Engineer: The target is a cation efflux protein cytoplasmic domain-containing protein from Micrococcaceae.

Target sequence: METETIARAAQQAAQHSSEISDAEIRISGSAQHPVLYARYTLRVEARALDGMNLIRETLIPDLEQALGAQFVEKHISIDFLPKKAEPSNKITLSV

Starting binder: MEEYFEFKSPSGDAIIRIYIRRGEDGEIYFIVIIEDSNGNIIVVRRSSRDLDEVREFLRAVLSMALPEEEVEELVERVMEVVER

Analyst: Every structure and binding outcome here is computed, and none is measured.

Engineer: What does E56D do in the binder's first helix?

Analyst: It is predicted to weaken binding. E56 has no stable target contact, yet with aspartate the complex cannot be placed reliably. The contacts don't explain this, though aspartate generally suits helices less well. The starting design remains the running best.

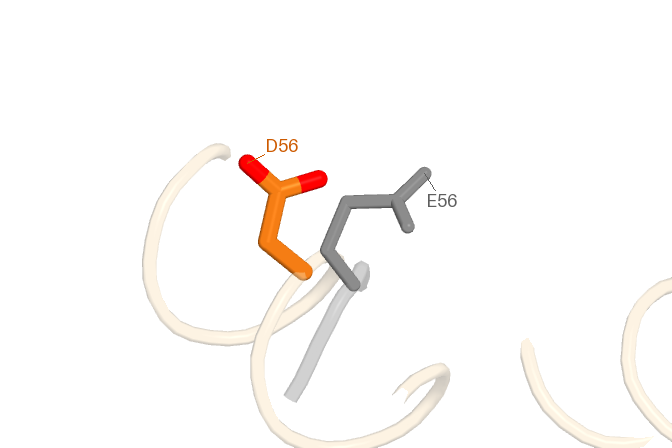
E56D, with no target residue near enough to draw; close-ups show old side chains in gray, new ones in orange and target residues in blue. Only one of the repeated predictions is pictured each time, with dashes for its possible hydrogen bonds; the text counts only contacts that most of the models share.

Engineer: And R46K/F57Y?

Analyst: Predicted affinity decreases sharply. Binder R46, on the fourth strand, and F57, on the first helix, both lie against target F80, and the mutant has no dependable binding arrangement. Either substitution could be responsible.

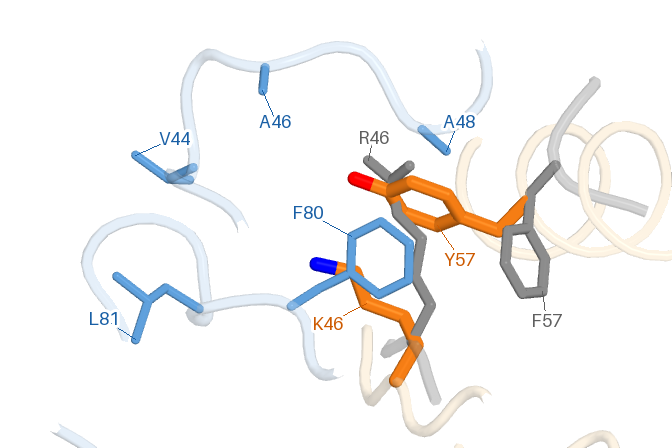
R46K/F57Y beside target residues including A48 and F80.

Engineer: What about I42H, on the fourth strand?

Analyst: It is predicted to be very harmful. I42 only grazes target I76 and I78, but histidine leaves the binding arrangement uncertain. A polar ring may fit poorly beside those greasy side chains, or disturb the binder's own fold.

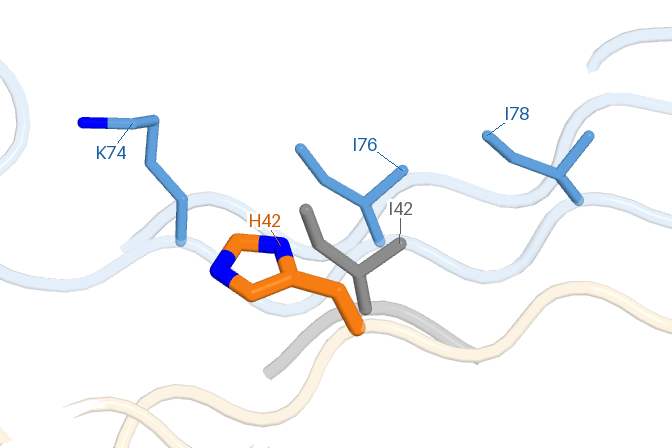
I42H overlaid on the earlier design's pose, near target K74, I76 and I78.

Engineer: How does A60G fare in the first helix?

Analyst: It is predicted to be neutral. The alanine's methyl rests on target L49, which glycine hardly reaches, so that contact seems to contribute little. A60 stays.

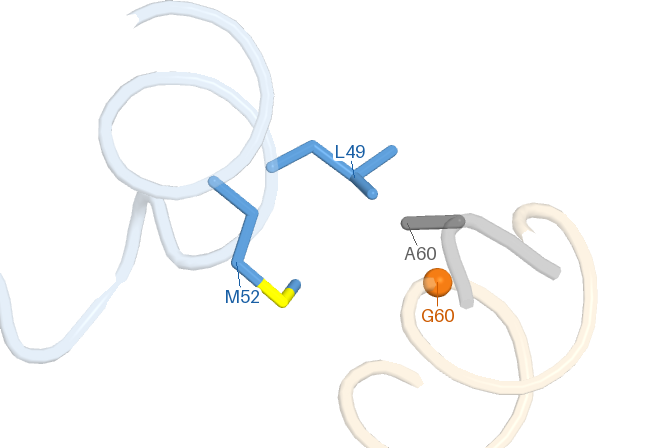
A60G near target L49 and M52.

Engineer: What happens with R46Y?

Analyst: Predicted affinity increases greatly. Tyrosine lies against target F80 as arginine did, and its ring plausibly makes a better partner for that aromatic side chain. Meanwhile binder E53 gains a salt bridge to target K83, and binder F57 leaves F80. This mutant becomes the running best.

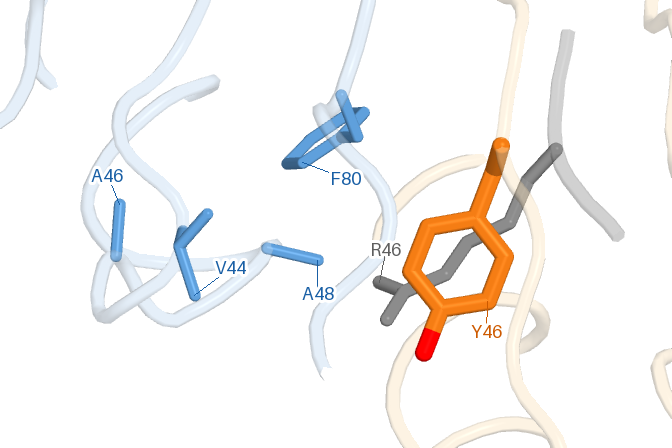
R46Y with target V44, A46, A48 and F80.

Engineer: On that background, what about R21Y/I41L?

Analyst: The pair is predicted to be harmless, but brings no gain and is not kept. Position 21, on the binder's second strand, loses a faint touch with target I91. On the fourth strand, L41 gives up isoleucine's contact with target H75 but retains the backbone hydrogen bonds to K74 and I76. Those bonds pair the strands of the two proteins and need no particular side chain.

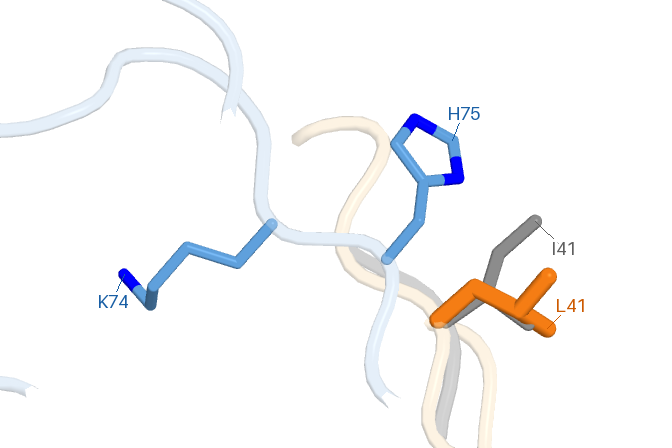
I41L beside target K74 and H75.

Engineer: And G39A, early in the fourth strand?

Analyst: Predicted affinity is essentially unchanged. Glycine skims target E73, K74 and H75, whereas alanine settles against E73. Binder N40 and I42 also gain contacts with target K74 and I76, respectively, but extra contact brings no evident benefit. G39 stays.

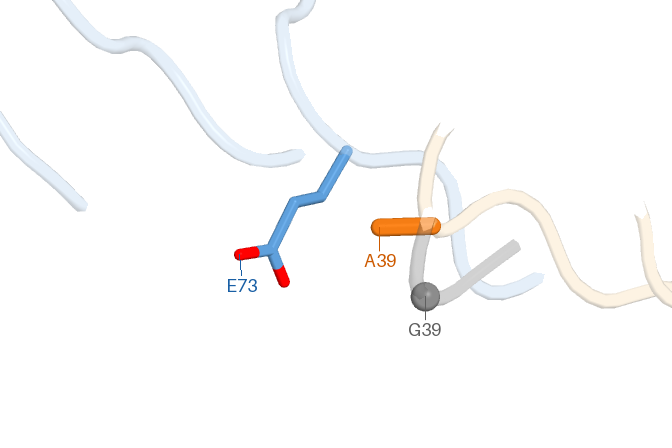
G39A beside target E73.

Engineer: What does Y46F do?

Analyst: It is predicted to weaken binding severely. Phenylalanine still meets target F80, and binder F57 returns to that residue. So a ring alone is insufficient, and tyrosine's hydroxyl appears to matter. No hydrogen bond from it to the target is evident, leaving the reason unclear. Y46 stays.

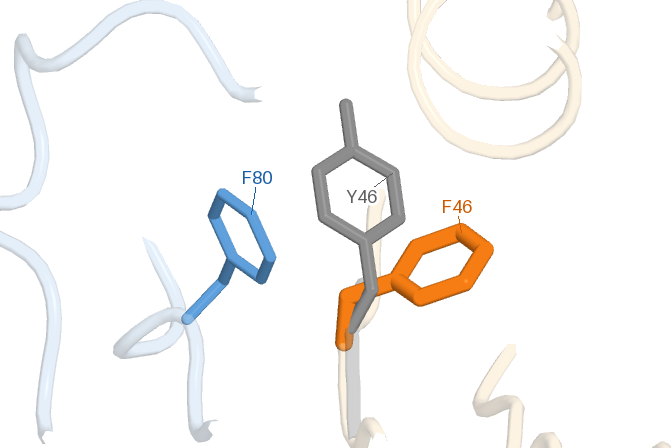
Y46F next to target F80.

Engineer: How about R49Q, in a binder loop?

Analyst: It is predicted to be neutral. Arginine lies along target K84, while glutamine makes no lasting contact. Losing that contact may be offset by separating like charges, or it may simply matter little. R49 is retained.

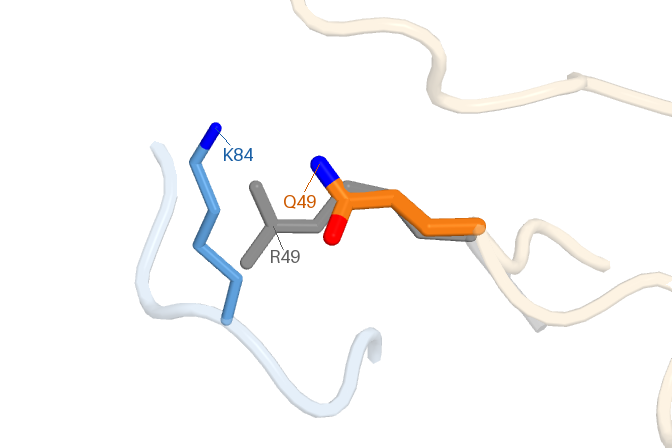
R49Q near target K84.

Engineer: And Y29A, on the third strand?

Analyst: Predicted binding holds about level. Tyrosine rests against target I91 and alanine loses that contact, suggesting that this part of the target's tail is dispensable. The running best is unchanged.

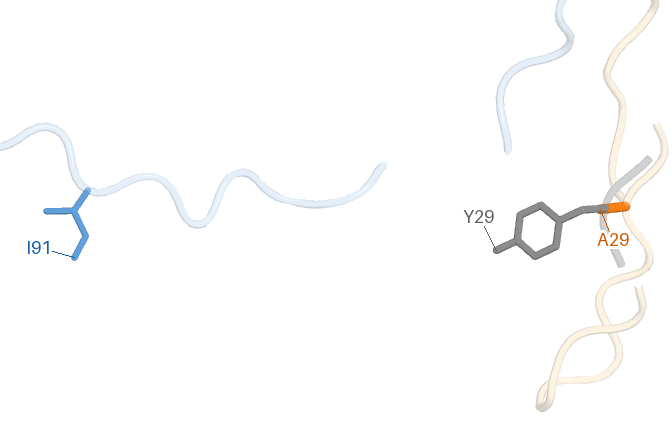
Y29A near target I91.

Engineer: What comes of E53R/F57L, both in the first helix?

Analyst: The combination is predicted to be strongly deleterious. Reversing the charge at 53 removes the salt bridge to target K83, and arginine only brushes target V44. Position 57 switches from target A48 to F80. Binder E56 also loses a salt bridge to target R47, and binder R45 its close fit against D79. The lost charge pairs are a plausible cause, but neither substitution is isolated.

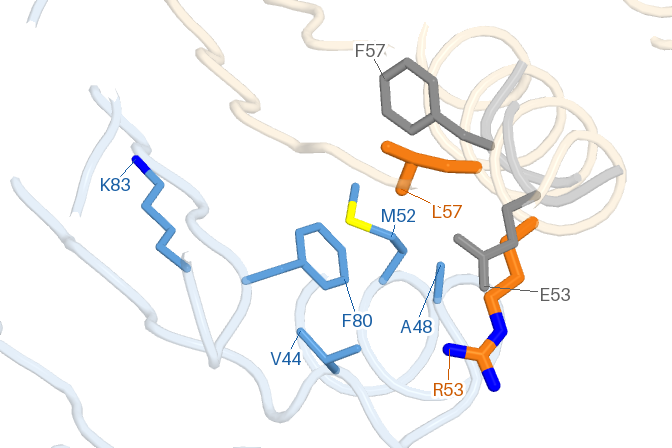
E53R/F57L among target V44, A48, M52, F80 and K83.

Engineer: What about M1S/I41V?

Analyst: That pair is predicted to be beneficial, and it becomes the running best. Neither methionine nor serine at the binder's N-terminus holds a target contact. V41 keeps the backbone bonds to target K74 and I76 while dropping the contact with H75. Valine suits strands well, but so does isoleucine; the contacts don't explain the gain or show which substitution supplies it.

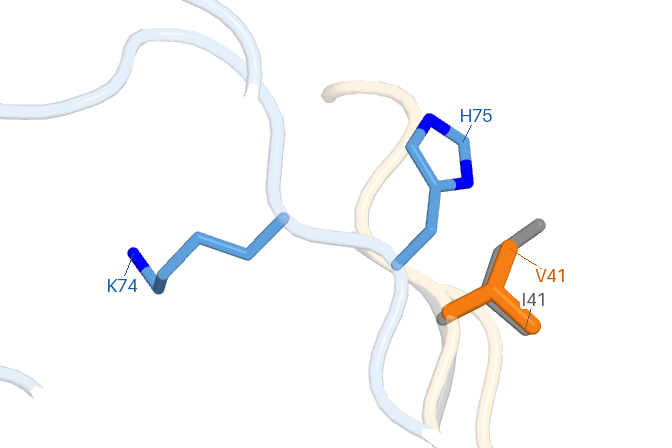
I41V beside target K74 and H75.

Engineer: With those carried forward, how does V44I do on the fourth strand?

Analyst: It is predicted to be harmless, with no advantage. Both side chains nestle against target I78 and F80, so this hydrophobic patch apparently has room for an extra carbon. V44 stays in the binder.

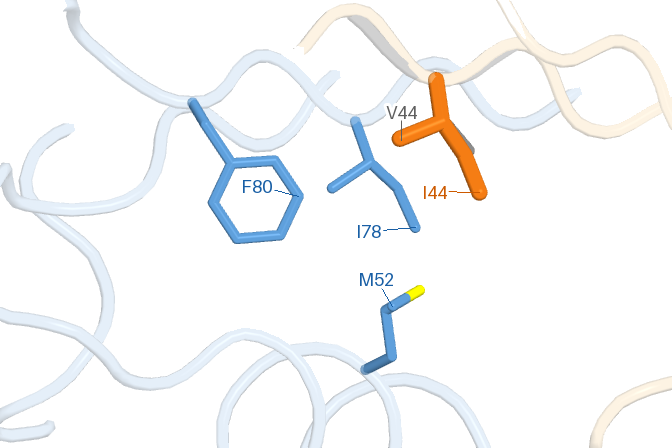
V44I with target M52, I78 and F80.

Engineer: And N40Y, on the same strand?

Analyst: Predicted affinity decreases. Asparagine hydrogen-bonds to the backbone of target K74, and tyrosine trades that for contact with K74 and I76. Binder G39 gains a backbone bond to K74 and I42 meets I76, while R45 fits less closely against target D79. The asparagine's bond may be worth more than the added bulk.

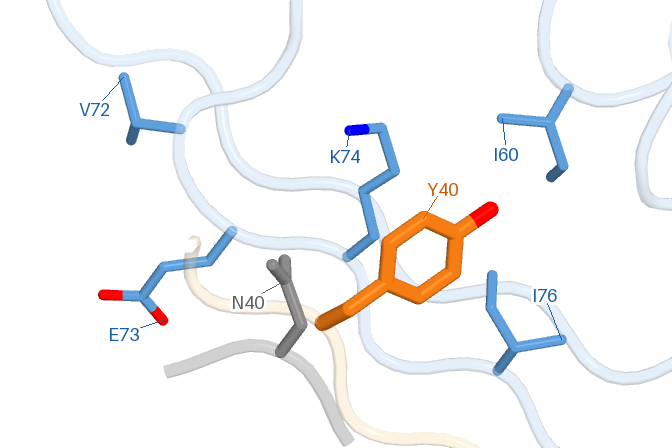
N40Y among target residues including K74 and I76.

Engineer: What does R45Y/E56F do?

Analyst: It is predicted to be highly harmful. On the fourth strand, R45 forms a salt bridge with target D79 and backbone bonds with I78 and F80; tyrosine keeps only the I78 pairing. In the helix, F56 just grazes target A48 in place of the salt bridge to R47, and binder F57 moves onto F80. Both substitutions remove a charge pair, so either could account for the drop.

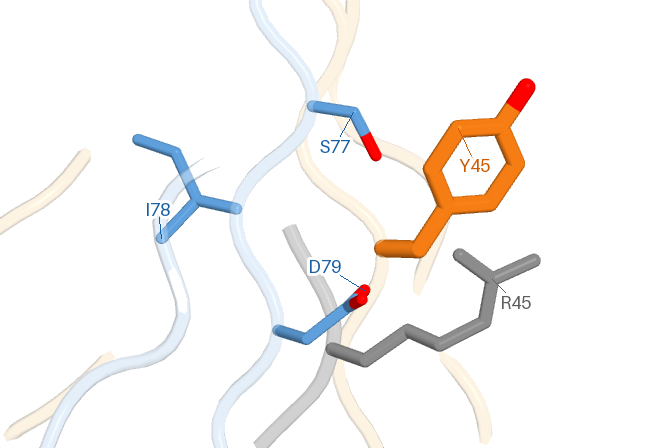
R45Y beside target S77, I78 and D79.

Engineer: How about V41Y/V44F?

Analyst: This mutant is predicted to weaken binding. Y41 keeps its backbone bonds and both touches and hydrogen-bonds to target H75. Binder F44 retains target I78 but exchanges F80 for M52. Binder F57 shifts from A48 to F80, and I42 gains I76 and I78. The larger rings may rearrange the hydrophobic contacts unfavorably, though their effects cannot be separated.

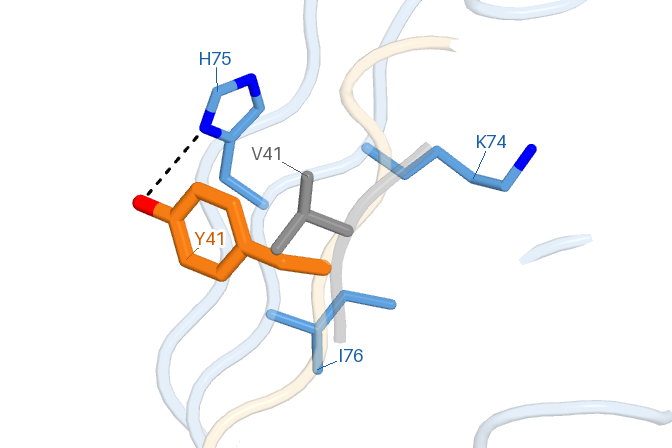
V41Y with target K74, H75 and I76.

Engineer: And R45N/F57R?

Analyst: Predicted affinity falls steeply. N45 preserves the backbone pairing with target I78 and F80 but loses D79. R57 leaves target A48 for F80, bringing charge into a hydrophobic area. Binder I42 gains target I76, but E56 loses its bridge to R47. Intact strand pairing is apparently not enough.

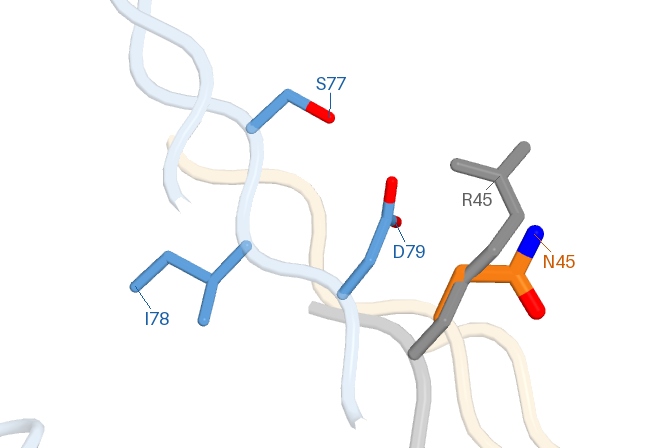
R45N beside target S77, I78 and D79.

Engineer: What happens with V44E/F57N?

Analyst: It is predicted to be very deleterious, and no reliable complex emerges. Binder V44 had covered target I78 and F80, and F57 had covered A48. Polar replacements probably suit this nonpolar surface poorly, though either might do the damage alone.

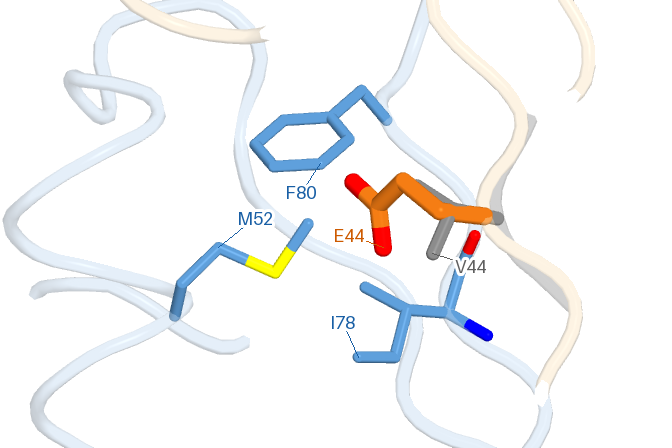
V44E overlaid on the earlier design's pose, near target M52, I78 and F80.

Engineer: What about G39Y/R45I?

Analyst: Predicted binding weakens greatly. Y39 leans on target E73, and binder N40 gains contact with K74. I45 keeps its backbone bonds and still touches target D79, but cannot form the salt bridge. Every mutant lacking R45 fares badly, which points to that charge, although each carries a second substitution.

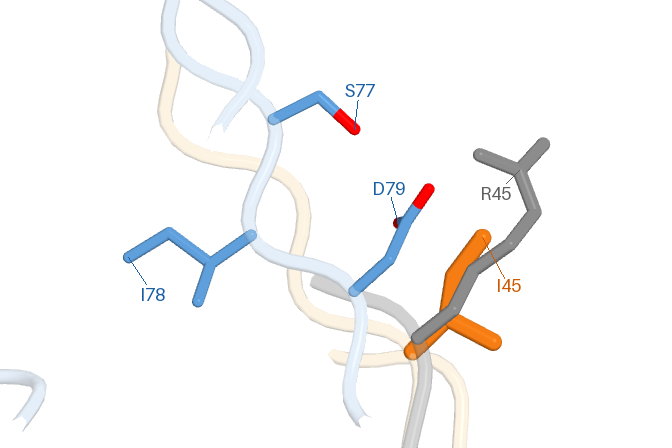
R45I beside target S77, I78 and D79.

Engineer: Which design is best overall?

Analyst: The one carrying M1S/I41V/R46Y. It is predicted to bind far more strongly than the start, with a confidently modelled interface.

Final binder: SEEYFEFKSPSGDAIIRIYIRRGEDGEIYFIVIIEDSNGNVIVVRYSSRDLDEVREFLRAVLSMALPEEEVEELVERVMEVVER

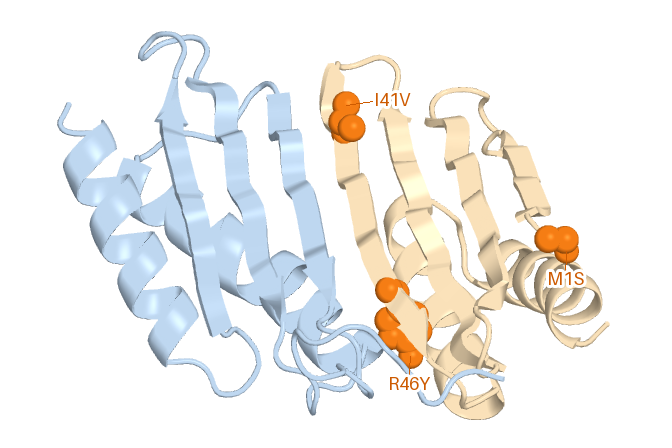
The final complex, with the target in pale blue, the binder in pale orange and side chains that differ from the start as orange spheres.

Engineer: What does this target want from a binder?

Analyst: The predictions favor a strand that pairs through binder positions 41, 43 and 45 with the backbone of target K74, I76, I78 and F80. Along it, they favor asparagine at 40 for its hydrogen bond, a compact aliphatic residue at 41, isoleucine over histidine at 42, and valine or isoleucine at 44. The clearest gain is tyrosine at 46 against target F80, where phenylalanine is no replacement.

Beside that strand, binder F57, A60, V61 and M64 offer a nonpolar face to target A48, L49 and M52. Opposite charges also appear favored, with binder R45 facing D79, E56 facing R47 and possibly E53 facing K83, though the evidence comes largely from double mutants. Contacts with target K84 and I91 seem optional.

The predictions argue against removing those charge pairs, shortening E56, putting polar residues on the hydrophobic patch, or adding bulky rings along the strand merely to gain contact.